User: The target is a polyketide cyclase from Simkania, and the binder is a nanobody.

Target: MSIFKWNSEFVVEVEMPLQRVWEYCLDFNNWAKGDKRIEYFSCDTKLDLGAQVKGKIKGRPTFVTILVTNFREYERLDTLTKAPFFKQETTFIIEEMSSEKTKLKQKVHVSSPFTLFMKGFYEKHVTTHKDLFLKGLNS

Starting nanobody: QVQLVESGGGLVQAGGSLRLSCAASGITFSKYAMAWYRQDPGKQRALVARIYISGLSNYDDSVKGRFTISRDNAKNTVHLQMNSLKPEDTAVYYCNAGQLSSDEEYWGQGTQVTVSS

The two are predicted to dock like this:
Amino acid sequence: MSIFKWNSEFVVEVEMPLQRVWEYCLDFNNWAKGDKRIEYFSCDTKLDLGAQVKGKIKGRPTFVTILVTNFREYERLDTLTKAPFFKQETTFIIEEMSSEKTKLKQKVHVSSPFTLFMKGFYEKHVTTHKDLFLKGLNS
Amino acid sequence: QVQLVESGGGLVQAGGSLRLSCAASGITFSKYAMAWYRQDPGKQRALVARIYISGLSNYDDSVKGRFTISRDNAKNTVHLQMNSLKPEDTAVYYCNAGQLSSDEEYWGQGTQVTVSS
């Protein structure tokens, strides 16, 4: 079966302590800032392995669910998002460079049975989220 | 040459305490994240605790609240205070130094911890 697969990675270094970067990454609403499709993210439990983060889709009575599939405090957060006709896996790794400098790496893997125009959509989507996320982090 | 030398292991009764020490030489100690790993027979080494350059600490869930990692940059030492020890804590404990900017990693030779019931 032919399945669309798309991968993206970015690596940035920020002049911020490890703990501040980690806390920023754990708040999924920082990923939603300026995202016209998501109203907010919420989680009814402490963010940890197995947590479900709910994203309210603007203008619809529907939610996207993000499952935390790996969690290592101050080091790594993996998530899985499943929806009809697609799966997204996201890995965040943060690494201390010094007491005031942190390296942030994000990997995204998307798979879907619909292939035609998905690449352009996901590339724009991920780039937009990256730019807004980094702008908020550096503010 | 880089050396990490562990000490403080030994035999202790369940409920007791041990303090592991690791003396580092041949590196600029303050630029390394320091960690303790454990190895059970026939298994891969597993992280027990890490202390970052900033002084933040991270622990495996099985030892949270019982173990405390600390570092003394003036003495080039890292310590693991092990309280409320259980027989399940029996393992060889290894000191580890990592520097992400250079992709460097160093290991000690290990110290045996044995907890009797």

Which site does the nanobody address?

Model: An acidic patch built around the target's strand residues Glu75, Glu95 and Glu96, together with Leu18 and Gln19 on a helix and Glu73, Tyr74 and Ser99 in loops. The nanobody's CDR2 makes most of the contacts. Numbering is sequential along each chain, without an antibody scheme. All structures and binding changes here are computed predictions, not observations.

User: Each round is compared with the template, the best design so far. After Ser54Asp and Ser57Tyr, does binding go down?

Model: Yes, predicted binding goes down sharply, and no reliable pose emerges. In the template's CDR2, Ser54 hydrogen-bonds to target Glu96 through both backbone and side chain, while Ser57 only grazes target Tyr74. Aspartate may repel Glu96, but the two mutations are not separated.

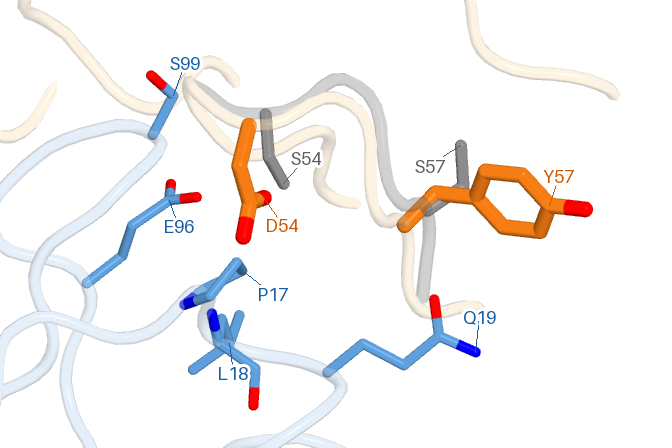
Ser54Asp and Ser57Tyr laid onto the earlier pose near target Gln19 and Glu96, with old side chains gray, new ones orange and target residues blue. These views use one predicted model apiece and draw its polar contacts as dashes; only those that persist from model to model count as bonds in the text.

User: Do Tyr52Leu and Leu100Tyr reduce how well the binder holds onto the target?

Model: No, the predicted hold becomes firmer, and this is the new template. In CDR2, Leu52 keeps target Leu18 and Glu96 but loses Tyr74 and the hydrogen bond to Glu75. In CDR3, Tyr100 retains target Glu95 and adds Met97. Binder Leu47 and Asn58 also gain contact with target Arg72. These gains may outweigh the losses, though neither mutation can be credited alone.

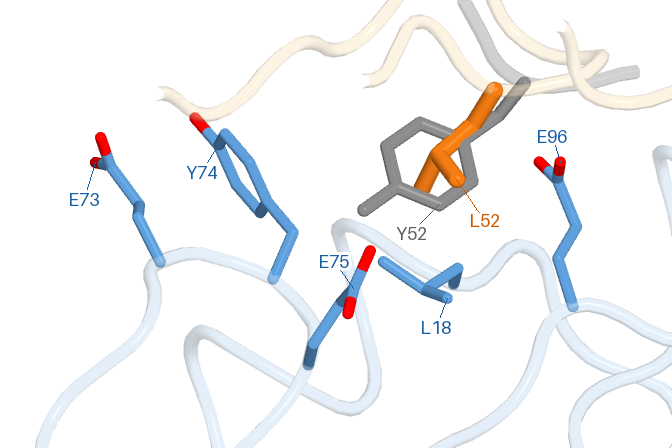
Tyr52Leu beside target Leu18, Tyr74, Glu75 and Glu96.

User: Briefly: Tyr100Asn and binding?

Model: It improves predicted binding and joins the template. Asn100 gives up packing against target Glu95, keeps Met97 and hydrogen-bonds to the backbone of Glu96. A small amide probably suits this exposed strand backbone better than a ring does.

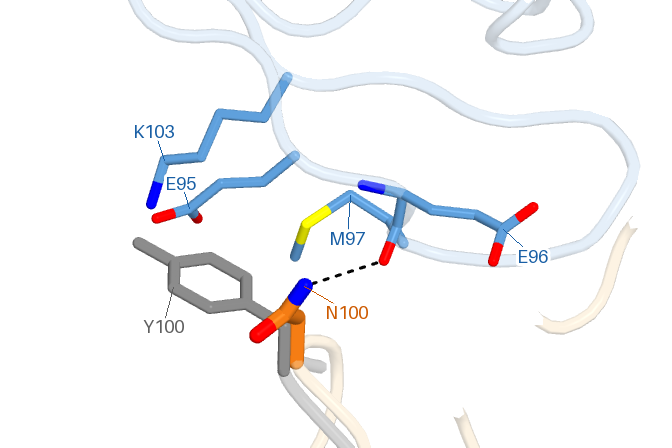
Tyr100Asn beside target Glu95, Glu96 and Met97.

User: Does Leu56Val render the binder less effective?

Model: Yes, far less effective in the prediction, with no dependable pose. Leu56, in CDR2, rests against target Gln19 and Tyr74. Valine branches right next to the backbone, which may fit poorly here.

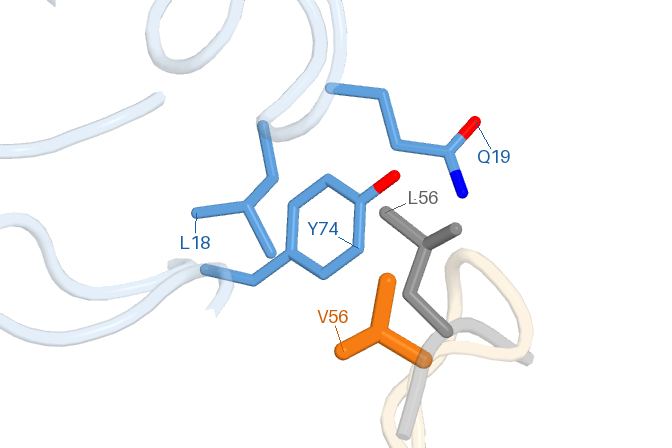
Leu56Val near target Leu18, Gln19 and Tyr74.

User: After Ser54Arg, does binding go down?

Model: Yes, computed binding drops steeply, and the binder's placement becomes uncertain. A positive charge might seem to suit target Glu96, but serine's small size and hydrogen-bonding hydroxyl appear to matter more.

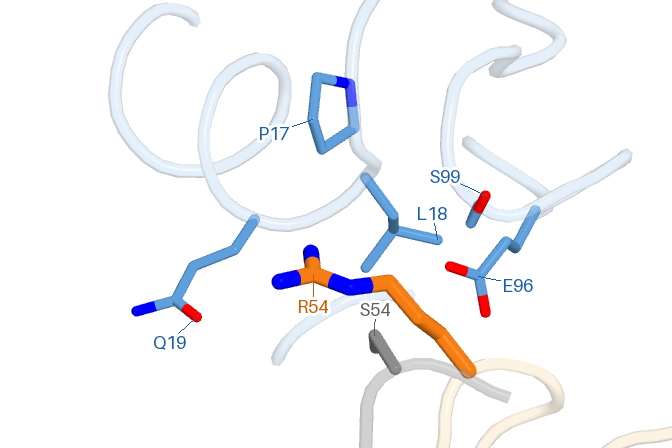
Ser54Arg near target Glu96 and Ser99.

User: Does Arg50Lys loosen the hold on the target?

Model: No, the predicted hold is about the same, and the template keeps Arg50. This CDR2 arginine forms a salt bridge with target Glu75, which lysine scarcely reaches. That suggests the bridge is dispensable, at least while a positive charge remains.

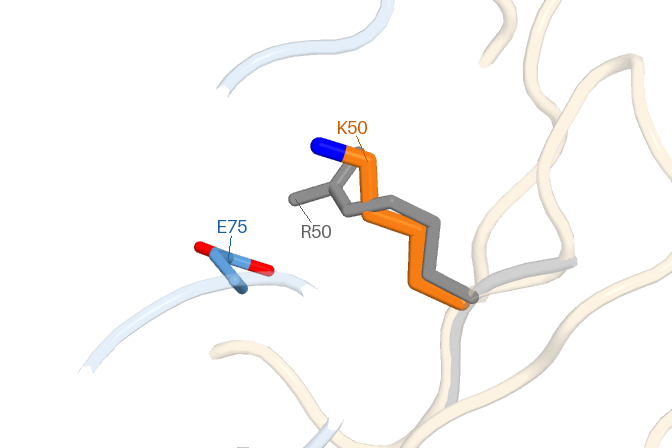
Arg50Lys opposite target Glu75.

User: Briefly: Ile53Thr plus Asn100Met, and binding?

Model: They severely impair predicted binding, leaving no trustworthy pose. Ile53, in CDR2, packs against target Glu96 and bonds to it through its own backbone. Threonine offers less nonpolar surface, and methionine lacks the amide that Asn100 presents to Glu96. Either could be responsible.

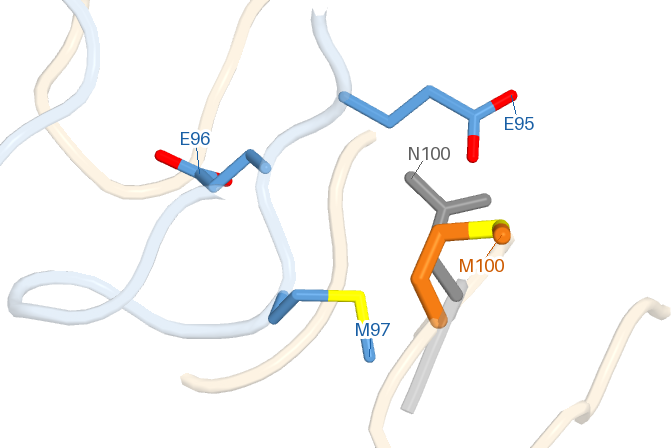
Asn100Met beside target Glu95, Glu96 and Met97.

User: Do Leu56Ile, Asn100Gly and Ser101Arg render the binder less effective?

Model: Yes, it is predicted to be much less effective, and cannot be placed reliably. Isoleucine branches like valine, glycine removes the amide that bonds to target Glu96, and arginine adds bulk where CDR3's Ser101 meets target Met97. This round cannot apportion the damage.

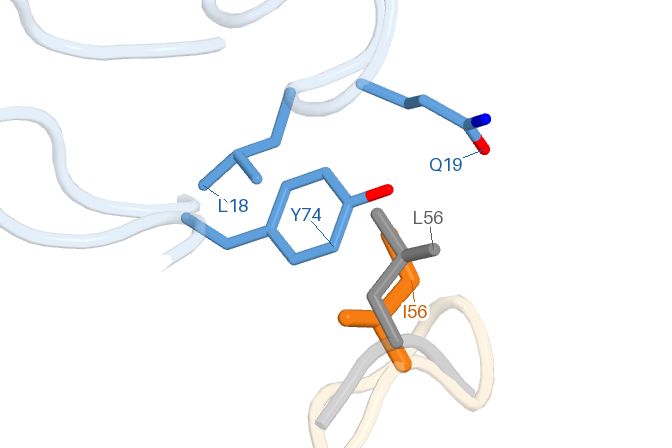
Leu56Ile near target Leu18, Gln19 and Tyr74.

User: After Ser54Asn and Asn100Asp, does binding go down?

Model: Yes, modelled binding falls a long way, with no convincing pose. Both replaced residues hydrogen-bond to target Glu96. Asparagine may be too large at 54, while aspartate at 100 loses a hydrogen-bond donor and brings negative charge to an acidic strand. Their separate effects are unknown.

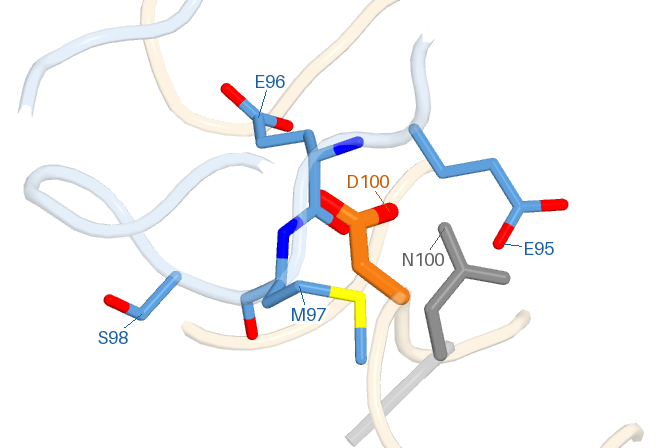
Asn100Asp laid onto the earlier pose beside target Glu95, Glu96 and Met97.

User: Do Leu56Pro, Asn58Ser and Ser101Phe reduce the hold?

Model: Yes, the predicted hold is greatly reduced, and the pose shifts. Pro56 keeps target Tyr74 but loses Gln19. In CDR2, Ser58 lacks the hydrogen bonds that Asn58 makes to target Glu73 and Glu75. Phe101 leaves target Met97 for Ile93, Ile94, Glu95, Lys103 and Lys105.

Meanwhile, binder Tyr59 and Asp60 lose their bonds to target Arg72, and binder Asn100 trades its bond to target Glu96 for one to Glu95. The new packing apparently cannot repay the disrupted polar contacts.

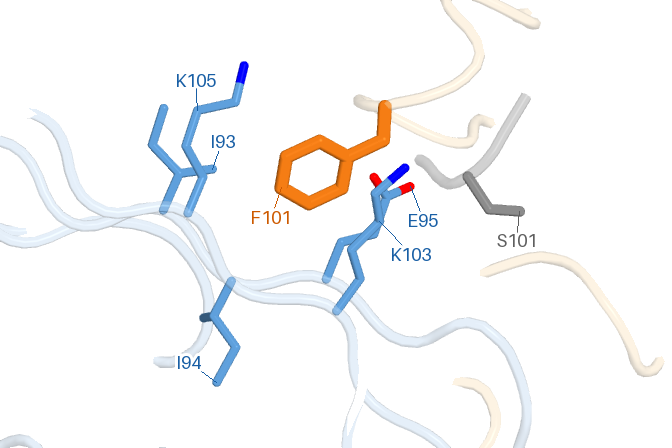
Ser101Phe near target Ile93, Glu95 and Lys105, with the old binder laid onto the new pose.

User: Briefly: Arg50Val plus Tyr59His, and binding?

Model: They badly impair predicted binding, and no clear pose results. Valine cannot form the salt bridge to target Glu75. Tyr59, in CDR2, bonds to target Arg72 through its backbone, which histidine could also do. The lost charge is therefore a plausible cause, though not an isolated one.

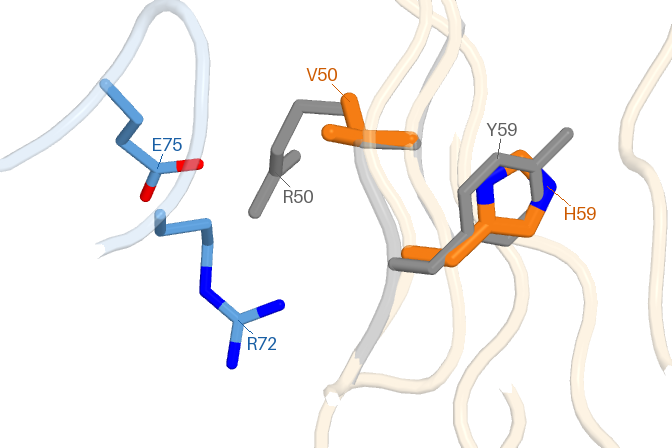
Arg50Val and Tyr59His laid onto the earlier pose near target Arg72 and Glu75.

User: Does Leu56Pro alone render the binder less effective?

Model: No, it is predicted to be about equally effective, so the template stays. Proline's compact ring keeps leucine's contacts with target Gln19 and Tyr74. Binder Ile53 gains target Ser99, while binder Asn58 stops packing against target Glu73. Proline alone thus does not explain the earlier loss alongside Asn58Ser and Ser101Phe.

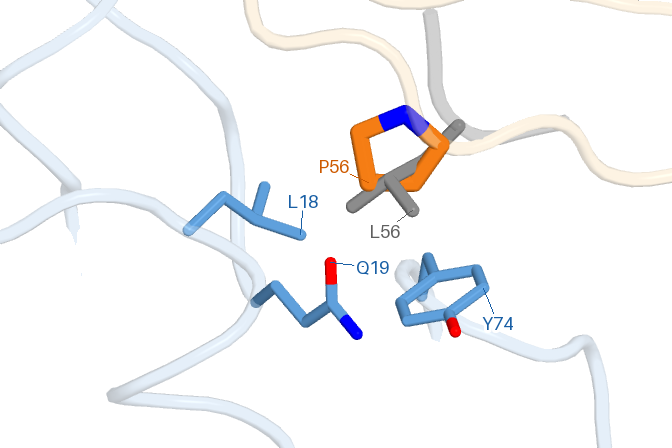
Leu56Pro near target Leu18, Gln19 and Tyr74.

User: After Leu56Lys, does binding go down?

Model: No, predicted binding stays roughly level, and the template is unchanged. Lysine lies against target Tyr74 and hydrogen-bonds to Gln19, perhaps offsetting the loss of the bonds from binder Tyr59 and Asp60 to target Arg72. Like leucine and proline, it has no branch at its first side-chain carbon.

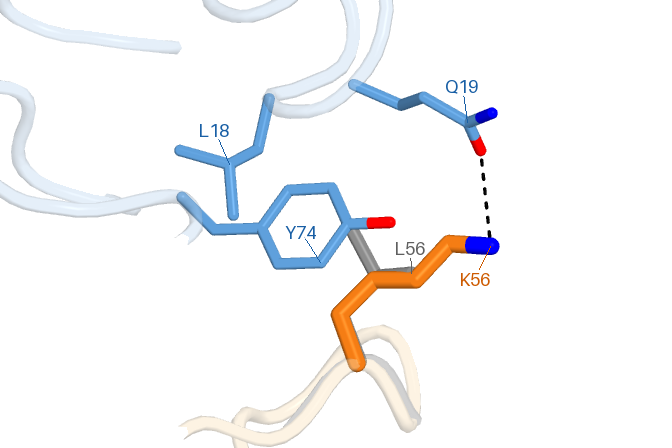
Leu56Lys near target Leu18, Gln19 and Tyr74.

User: Do Ala33Ile, Leu52Tyr and Leu56Pro reduce the hold?

Model: No, the predicted hold becomes firmer, and all three enter the template. The restored Tyr52 adds target Tyr74 to its contacts with Leu18 and Glu96. Pro56 also meets Tyr74, though no longer Gln19. In CDR1, Ile33 just brushes target Glu96, where alanine makes no steady contact. Binder Ile53 and Ser54 both gain target Ser99. The combination may seat CDR2 more snugly, but no single mutation can claim the gain.

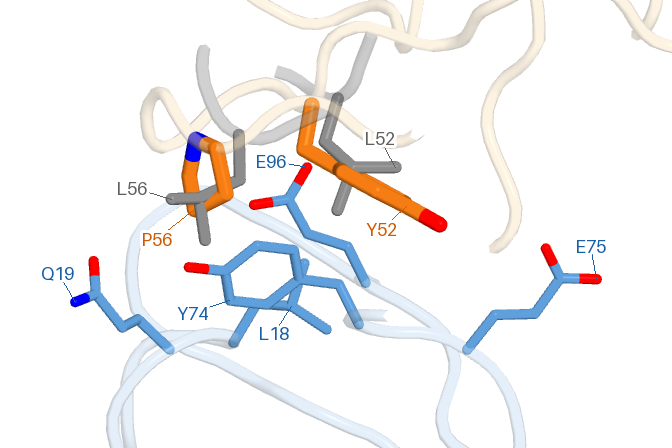
Leu52Tyr and Leu56Pro beside target Leu18, Tyr74 and Glu96.

User: Briefly: Ser57Arg plus Asn58Asp, and binding?

Model: They strongly impair predicted binding, and the pose is unresolved. Ser57 hardly meets target Tyr74, whereas Asn58 hydrogen-bonds to the backbone of target Glu73. Aspartate would remove that donor and add negative charge near glutamates, although the bulky arginine may contribute too.

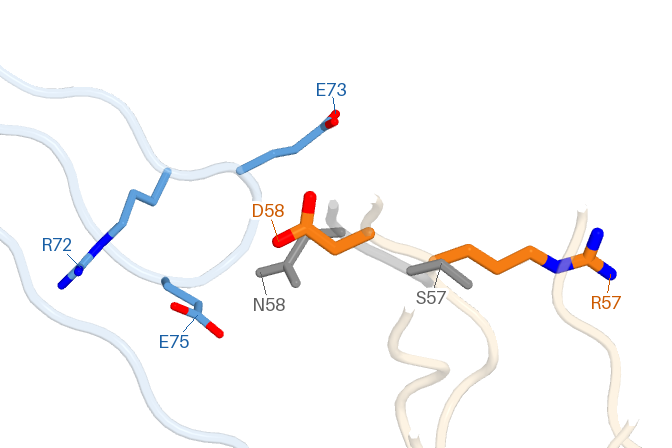
Asn58Asp and Ser57Arg near target Arg72, Glu73 and Glu75.

User: Which design is best overall?

Model: The one carrying Ala33Ile, Leu56Pro and Leu100Asn relative to the start. Its predicted binding is far better, and its interface is modelled with confidence.

Final nanobody: QVQLVESGGGLVQAGGSLRLSCAASGITFSKYIMAWYRQDPGKQRALVARIYISGPSNYDDSVKGRFTISRDNAKNTVHLQMNSLKPEDTAVYYCNAGQNSSDEEYWGQGTQVTVSS

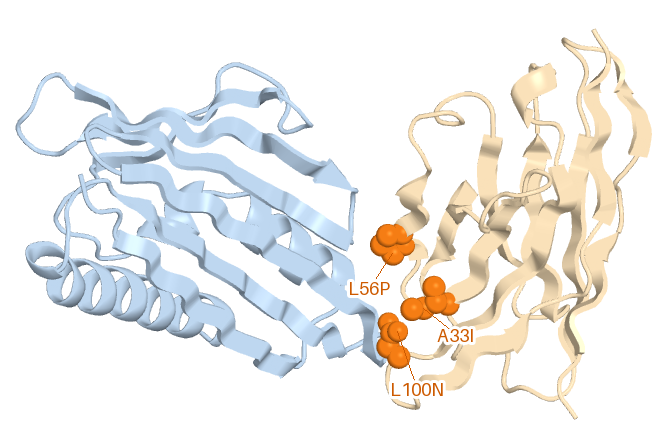
The final complex, with the target pale blue, the binder pale orange and side chains that differ from the start as orange spheres.

User: What does this target want from a binder?

Model: The predictions favor a binder centered on target Glu96, with nonpolar Ile53 packing against it, small Ser54 hydrogen-bonding to it, and the neutral amide of Asn100 reaching its backbone beside Met97. They also favor Tyr52 together with Pro56 around target Tyr74, an amide at 58 for the backbone of target Glu73, and a positive residue at 50 facing target Glu75.

Position 56 accepts leucine, proline or lysine. The clearest things to avoid are valine there and arginine at 54. Aspartate at 54, 58 or 100 also looks unfavorable against this acidic site, though that evidence comes only from combined mutations.